# Shaping a helical minibinder against a peptidase S1

Target sequence: MACPDYRLYGTEYSFSGQQAYQAIGFPVAAGGSSRLSSCGIRFLSDTGDGYVTQAPDFTFTINKLSGYQLEFRVESECDAVLVINTGDANWYYDDDDAGNIDPQIRLTRPSEGIYDVWIGTYDGKTCSARLIVETF

Starting binder sequence: MSEEFAELMSGLFEAYVEGEEALVAYLLANRDEFEALVDRDMPEFPEAREAFYDFKSVAENFSSDSAAALRDAFKALYGEYKYARQNQ

The target is a peptidase S1 from Alphaproteobacteria, possibly a single domain of it. The site combines strand residues, including E12, T61, N63, N85, I114 and D116, with loop residues such as Y6, R7, Y9, G87, D88 and E112. The 88-residue minibinder meets it with helices 1 and 4.

All structures and changes in binding here come from computation, not experiment. Mutations are always in the binder, and each step is compared with the working design, the best so far.

## Step 1: V17I+E80Q

Binder V17, on helix 1, rests against target N63, while E80, on helix 4, forms a salt bridge with target R7. Predicted affinity is far lower after these mutations, and the starting design stays.

I17 only grazes target T61 and N63, and Q80 scarcely reaches R7. Losing the charge pair is a plausible cost, though the bulkier isoleucine may also fit poorly.

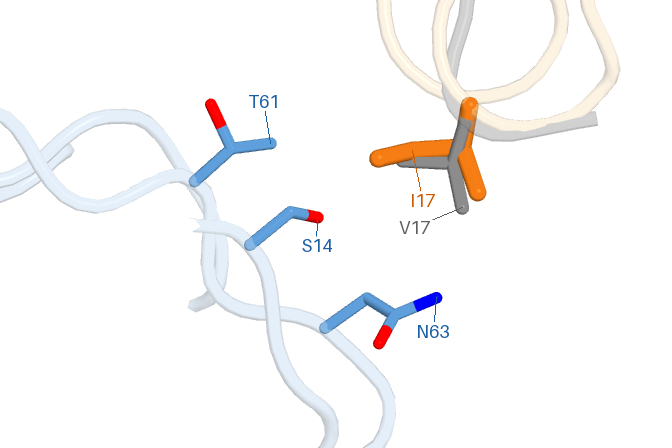
V17I beside target T61 and N63, with the old side chain gray, the new one orange and target residues blue. The close-ups each come from a single predicted structure, whose polar contacts are dashed; the text counts only contacts that most of the models share.

## Step 2: F13G+V17N+F74L

Binder F13 lies across target T61, E112, G113 and I114, V17 meets N63, and F74 just brushes I114. The variant is far inferior by the score and is discarded.

It has no reliable modelled pose. Glycine removes a broad packing surface and tends to loosen helices, making F13G a likely contributor among the three.

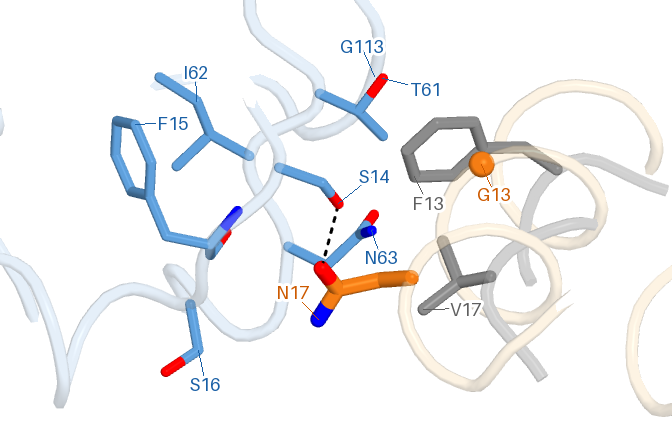
V17N and F13G near target T61, I62, N63 and G113.

## Step 3: S10R+E14Q+V17A

On helix 1, S10 has no lasting target contact, E14 sits near the like-charged target E112, and V17 touches N63. The combination is predicted to be advantageous and becomes the working design.

Q14 donates a hydrogen bond to E112, A17 still rests on N63, and R10 finds no steady partner. Replacing repulsion with a hydrogen bond is an appealing explanation, but the mutations' shares cannot be separated.

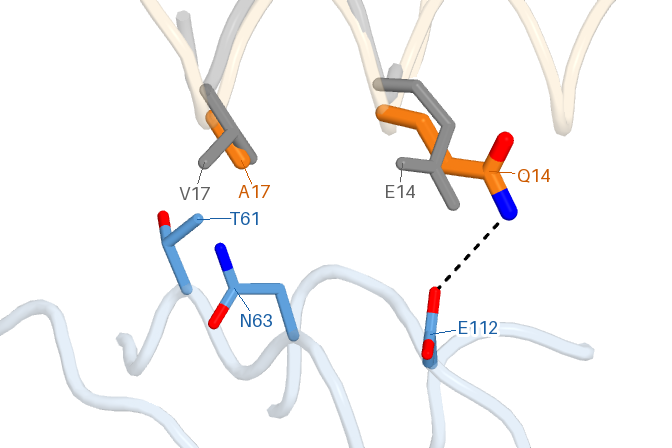
V17A and E14Q with target T61, N63 and E112.

## Step 4: Y78W+K82L+Q86T

Binder Y78 hydrogen-bonds to the target's G87 backbone and covers I114, and Q86 bonds to and leans on target Y6. Between them, K82 lies against target Y6, G87 and A89, hydrogen-bonds to N85 and the backbones of T86 and I114, and pairs with D116. This variant is expected to be a much weaker binder and is dropped.

No dependable pose emerges. Leucine cannot make lysine's polar bonds, and the other two mutations probably disturb the bonds on either side.

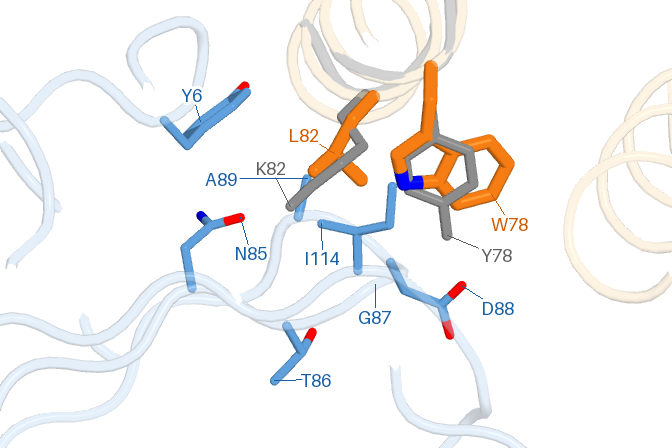
K82L and Y78W, laid onto the earlier design's pose, near target Y6, N85, G87 and I114.

## Step 5: R10Q+K82R

Binder R10 has no steady partner, whereas K82 engages target N85, D116 and the nearby backbone. Predicted affinity falls sharply, so both residues stay.

The variant's placement is uncertain. Arginine preserves the charge, but its broad, flat tip may not fit where lysine's compact amino group does. A cost from R10Q cannot be excluded.

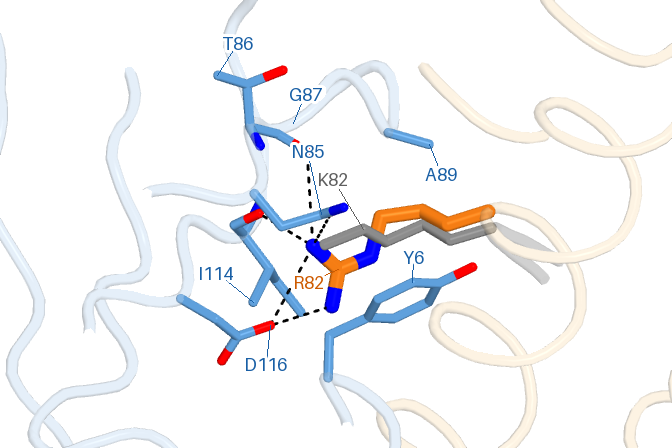
K82R among target Y6, N85, T86, I114 and D116.

## Step 6: F13L+A17L+F74L

In the working design, F13 spans target T61, I62 and E112 through I114, A17 meets N63, and F74 lightly touches I114. The three leucines are predicted to be severely damaging and are not kept.

Modelling yields no trustworthy pose. Hydrophobic character alone seems insufficient: leucine lacks the flat face of phenylalanine and needs more room than alanine.

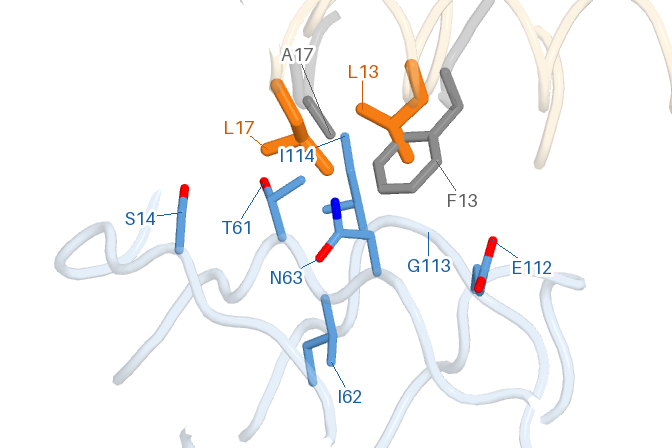
F13L and A17L beside target T61, N63, G113 and I114.

## Step 7: Q14L+R85L

Binder Q14 hydrogen-bonds to target E112. R85, on helix 4, began in a salt bridge with target D88 but now hardly touches it. The double mutant is superior by the score and takes over as the working design.

L14 packs against E112, and L85 against D88. Acidic residues also offer carbon atoms for packing, and exposed polar bonds compete with water, so leucine may serve at least as well here. Either mutation could account for the gain.

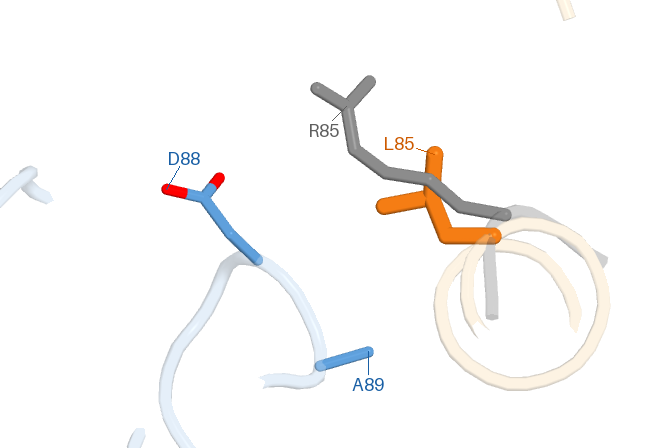
R85L next to target D88 and A89.

## Step 8: F13V+Y83W

Binder F13 covers the patch around target T61 and G113, while Y83 lies on target R7 and makes a backbone hydrogen bond with Y6. A much weaker binder is expected, and the working design stands.

W83 preserves the tyrosine's contacts, but V13 reaches only G113 and I114. Nearby residues change partners, and binder K75 stops packing on target E12. The smaller side chain at 13 is the likelier cause.

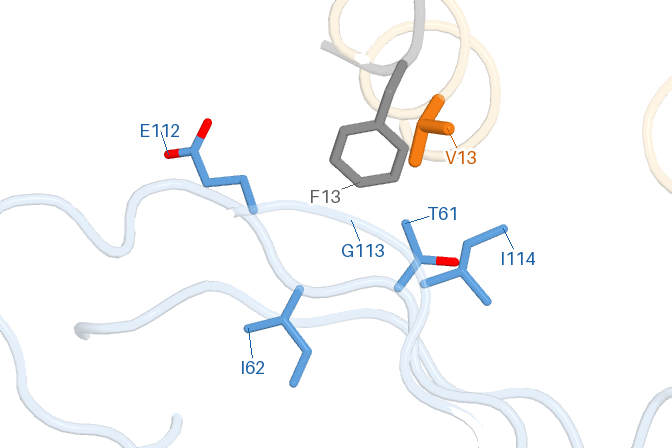
F13V with target T61, I62, E112, G113 and I114.

## Step 9: K75R+Y78R+K82I

Binder K75 rests on target Y9 and E12 and forms a salt bridge with the latter. Y78 contacts target G87 and I114, and K82 pairs with D116. By the score, the result is far inferior and is set aside.

The binder cannot be placed with confidence. Removing both the ring at 78 and the amino group at 82 probably undermines helix 4's hold.

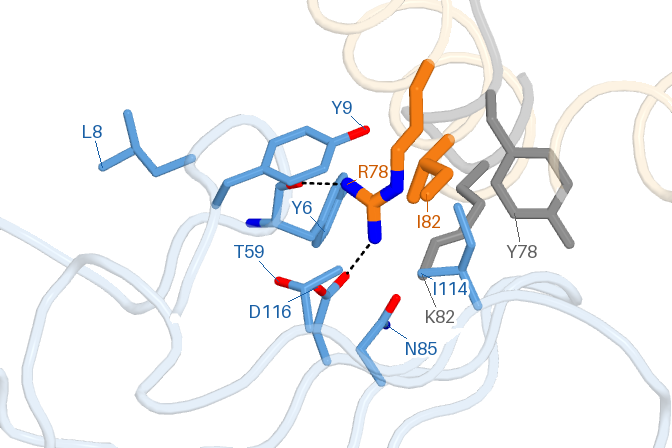
K82I and Y78R near target Y6, Y9, N85, I114 and D116.

## Step 10: Y78R+K82I

Here K75 is left alone while Y78 and K82, both in contact with target G87 and I114, are replaced. Predicted affinity is again far lower, leaving the working design unchanged.

The pose shifts. R78 takes up the salt bridge with target D116 and bonds to Y9 and the Y6 backbone, while I82 merely packs on Y6 and A89. Binder F13 loses target T61, E112 and G113. New contacts, including one between binder R10 and target D88, apparently cannot replace the original arrangement.

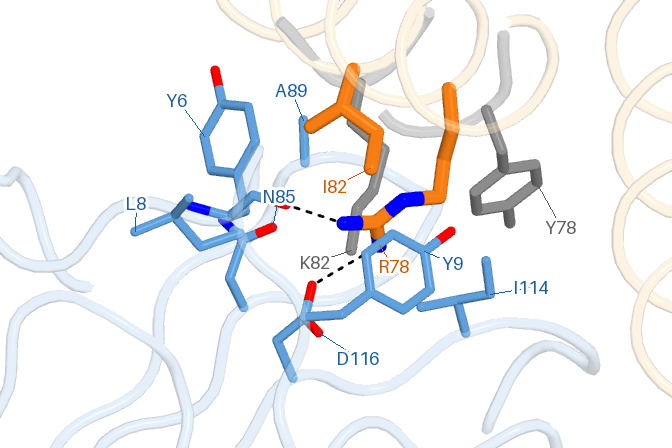
K82I and Y78R with target Y6, Y9, A89, I114 and D116.

## Step 11: A6K+L14A+K75R

Binder A6, on helix 1, has no steady target contact, L14 rests on target E112, and K75 engages Y9 and E12. The set is predicted to be tolerated, with about the same score, and is not adopted.

R75 retains the lysine's contacts, while K6 and A14 hold no partner. Binder F13 gains target N63, and binder E18 forms a salt bridge with target K64. Either these offset the lost leucine contact or that contact matters little.

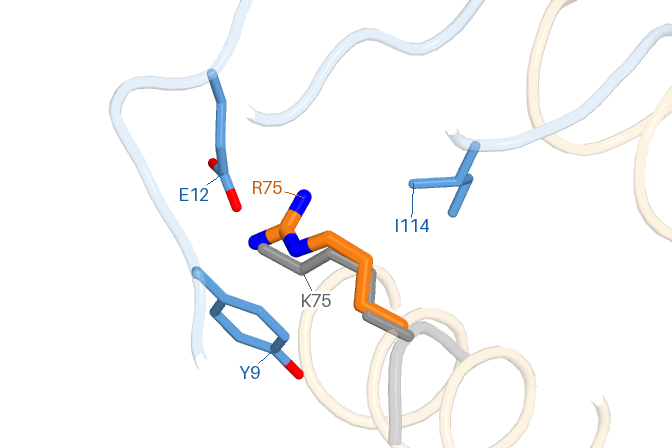
K75R beside target Y9, E12 and I114.

## Step 12: V58A+K75R

Binder V58, on helix 3, makes no lasting contact with the target, and K75 pairs with target E12. The variant is inferior by the score and is not carried forward.

R75 again keeps Y9 and E12, and A58 finds no partner, so the contacts do not explain the decline. V58A might loosen the binder's own fold, or arginine might carry a cost that was masked in step 11.

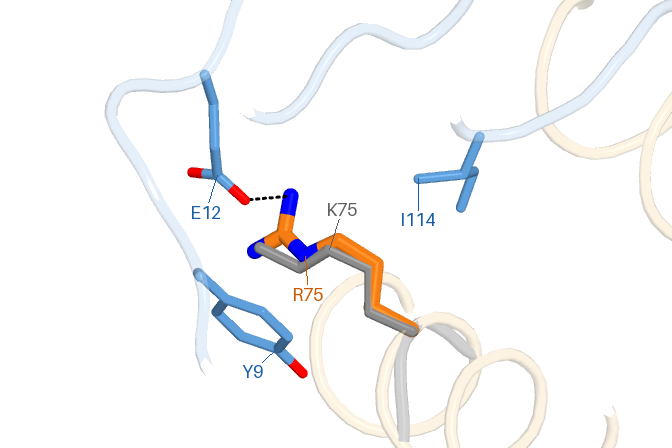
K75R with target Y9, E12 and I114.

## Step 13: F13L+A76V+Y78M

Binder F13 and Y78 both touch target I114, with Y78 also bonding to the G87 backbone. A76 makes a backbone hydrogen bond with target Y9. These mutations are predicted to be highly damaging and are rejected.

L13 loses I62 and E112, M78 keeps only I114, and V76 loses Y9. The aliphatic replacements seem to cover less of the target than the rings did, and methionine has no hydroxyl to offer G87.

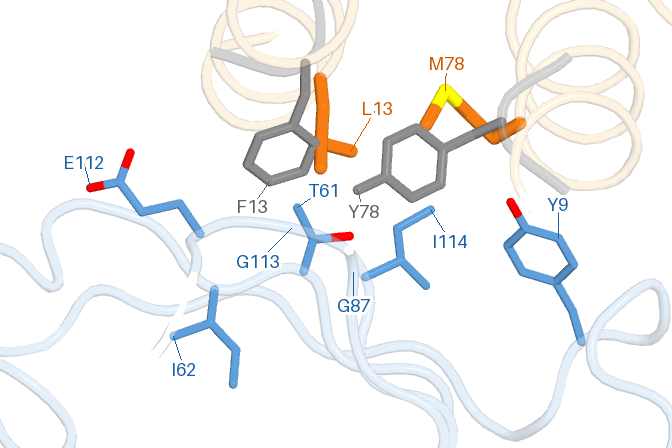
F13L and Y78M near target T61, G87, G113 and I114.

## Step 14: F13K+A17I+Q86Y

Binder F13 covers the patch around target G113, A17 meets N63, and Q86 now hydrogen-bonds to both Y6 and W91 of the target. The variant is expected to bind much more weakly, so the working design remains.

K13 pairs with target D88 and bonds to the E112 backbone but packs only on G113. I17 touches N63 and E112, and Y86 leaves Y6 for target R42 and W91. Binder Y16, A76 and K82 each lose a contact, suggesting that the new interactions come at the expense of the overall fit.

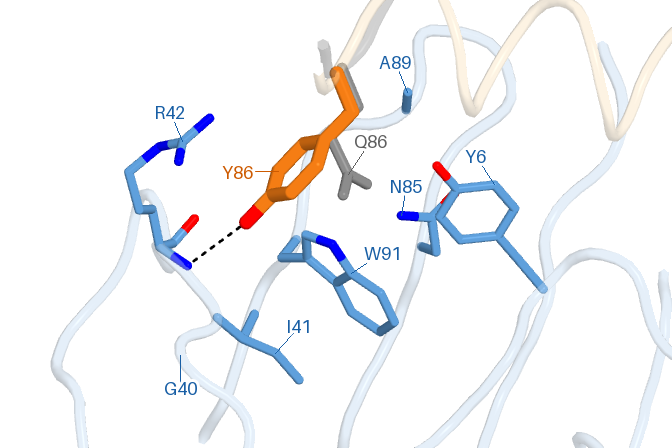
Q86Y among target Y6, R42 and W91.

## Step 15: A36R+K82I

Binder A36, on helix 2, has no steady target contact, while K82 bonds to target N85, T86, I114 and D116. Predicted affinity drops steeply, and neither mutation is retained.

No convincing pose is found. Since A36 contributes no contact, this points toward the loss of K82, although A36R could affect the fold.

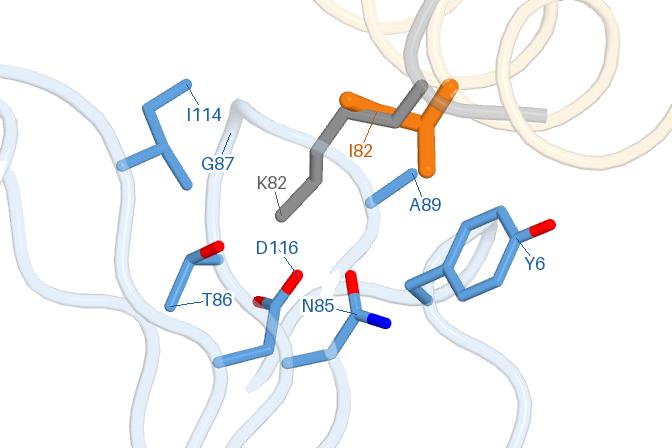
K82I with target Y6, N85, T86, I114 and D116.

## Step 16: K82W+Y83W

Binder K82 reaches target N85 and D116, and its neighbor Y83 lies against target Y6 and R7. The pair proves far inferior by the score and is discarded.

The modelled pose is unreliable. W83 kept its contacts in step 8, so the bulky, uncharged ring at 82 is the more probable obstacle.

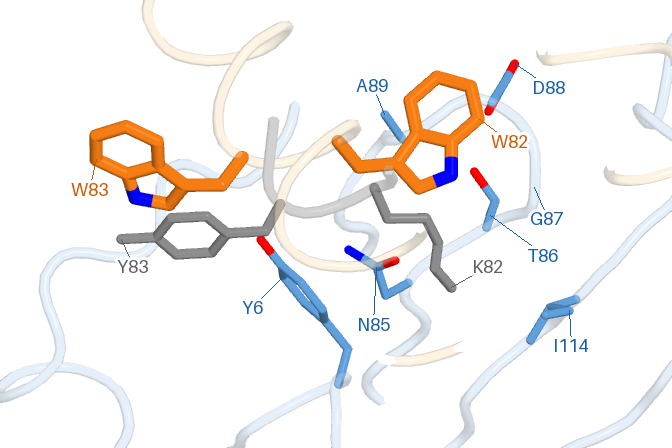
K82W and Y83W near target Y6, N85, G87 and I114.

## What the target asks of a binder

The best design is the one from step 7, which differs from the start by S10R+E14L+V17A+R85L. It is far superior to the start by the score, and its interface is predicted with confidence.

Final binder sequence: MSEEFAELMRGLFLAYAEGEEALVAYLLANRDEFEALVDRDMPEFPEAREAFYDFKSVAENFSSDSAAALRDAFKALYGEYKYALQNQ

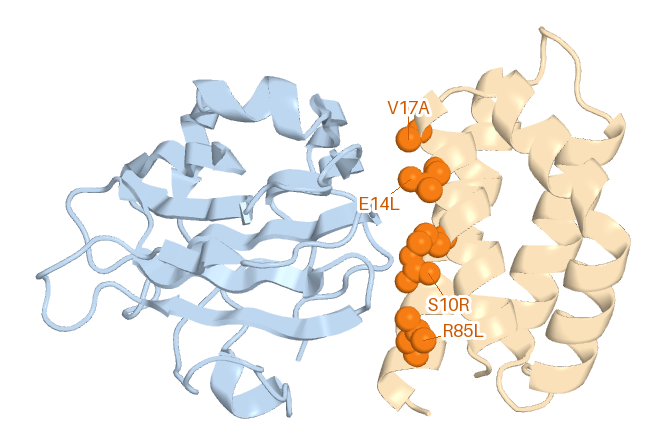
The final complex, with the target pale blue, the binder pale orange and side chains that differ from the start as orange spheres.

The predictions favor an interface built on binder F13, Y78 and K82, although mutations were always tested in groups. Position 82 appears to need lysine, whose slender chain brings a charge to target D116 and hydrogen bonds to N85 and the nearby backbone. Position 13 suits a phenylalanine spread across target T61, I62 and E112 through I114. Position 78 suits tyrosine, with its ring on I114 and its hydroxyl available to the G87 backbone. Every variant replacing any of these has far lower predicted affinity.

Around them, the predictions support keeping a positive residue at 75 for target E12, glutamate at 80 for R7, and A76, Y83 and Q86 against target Y9, Y6 and W91. The gains come at the margins, with a small residue at 17 and uncharged ones at 14 and 85, facing target E112 and D88. They argue against an acid beside E112, extra bulk at 17, and trading the central packing and hydrogen bonds for new salt bridges elsewhere.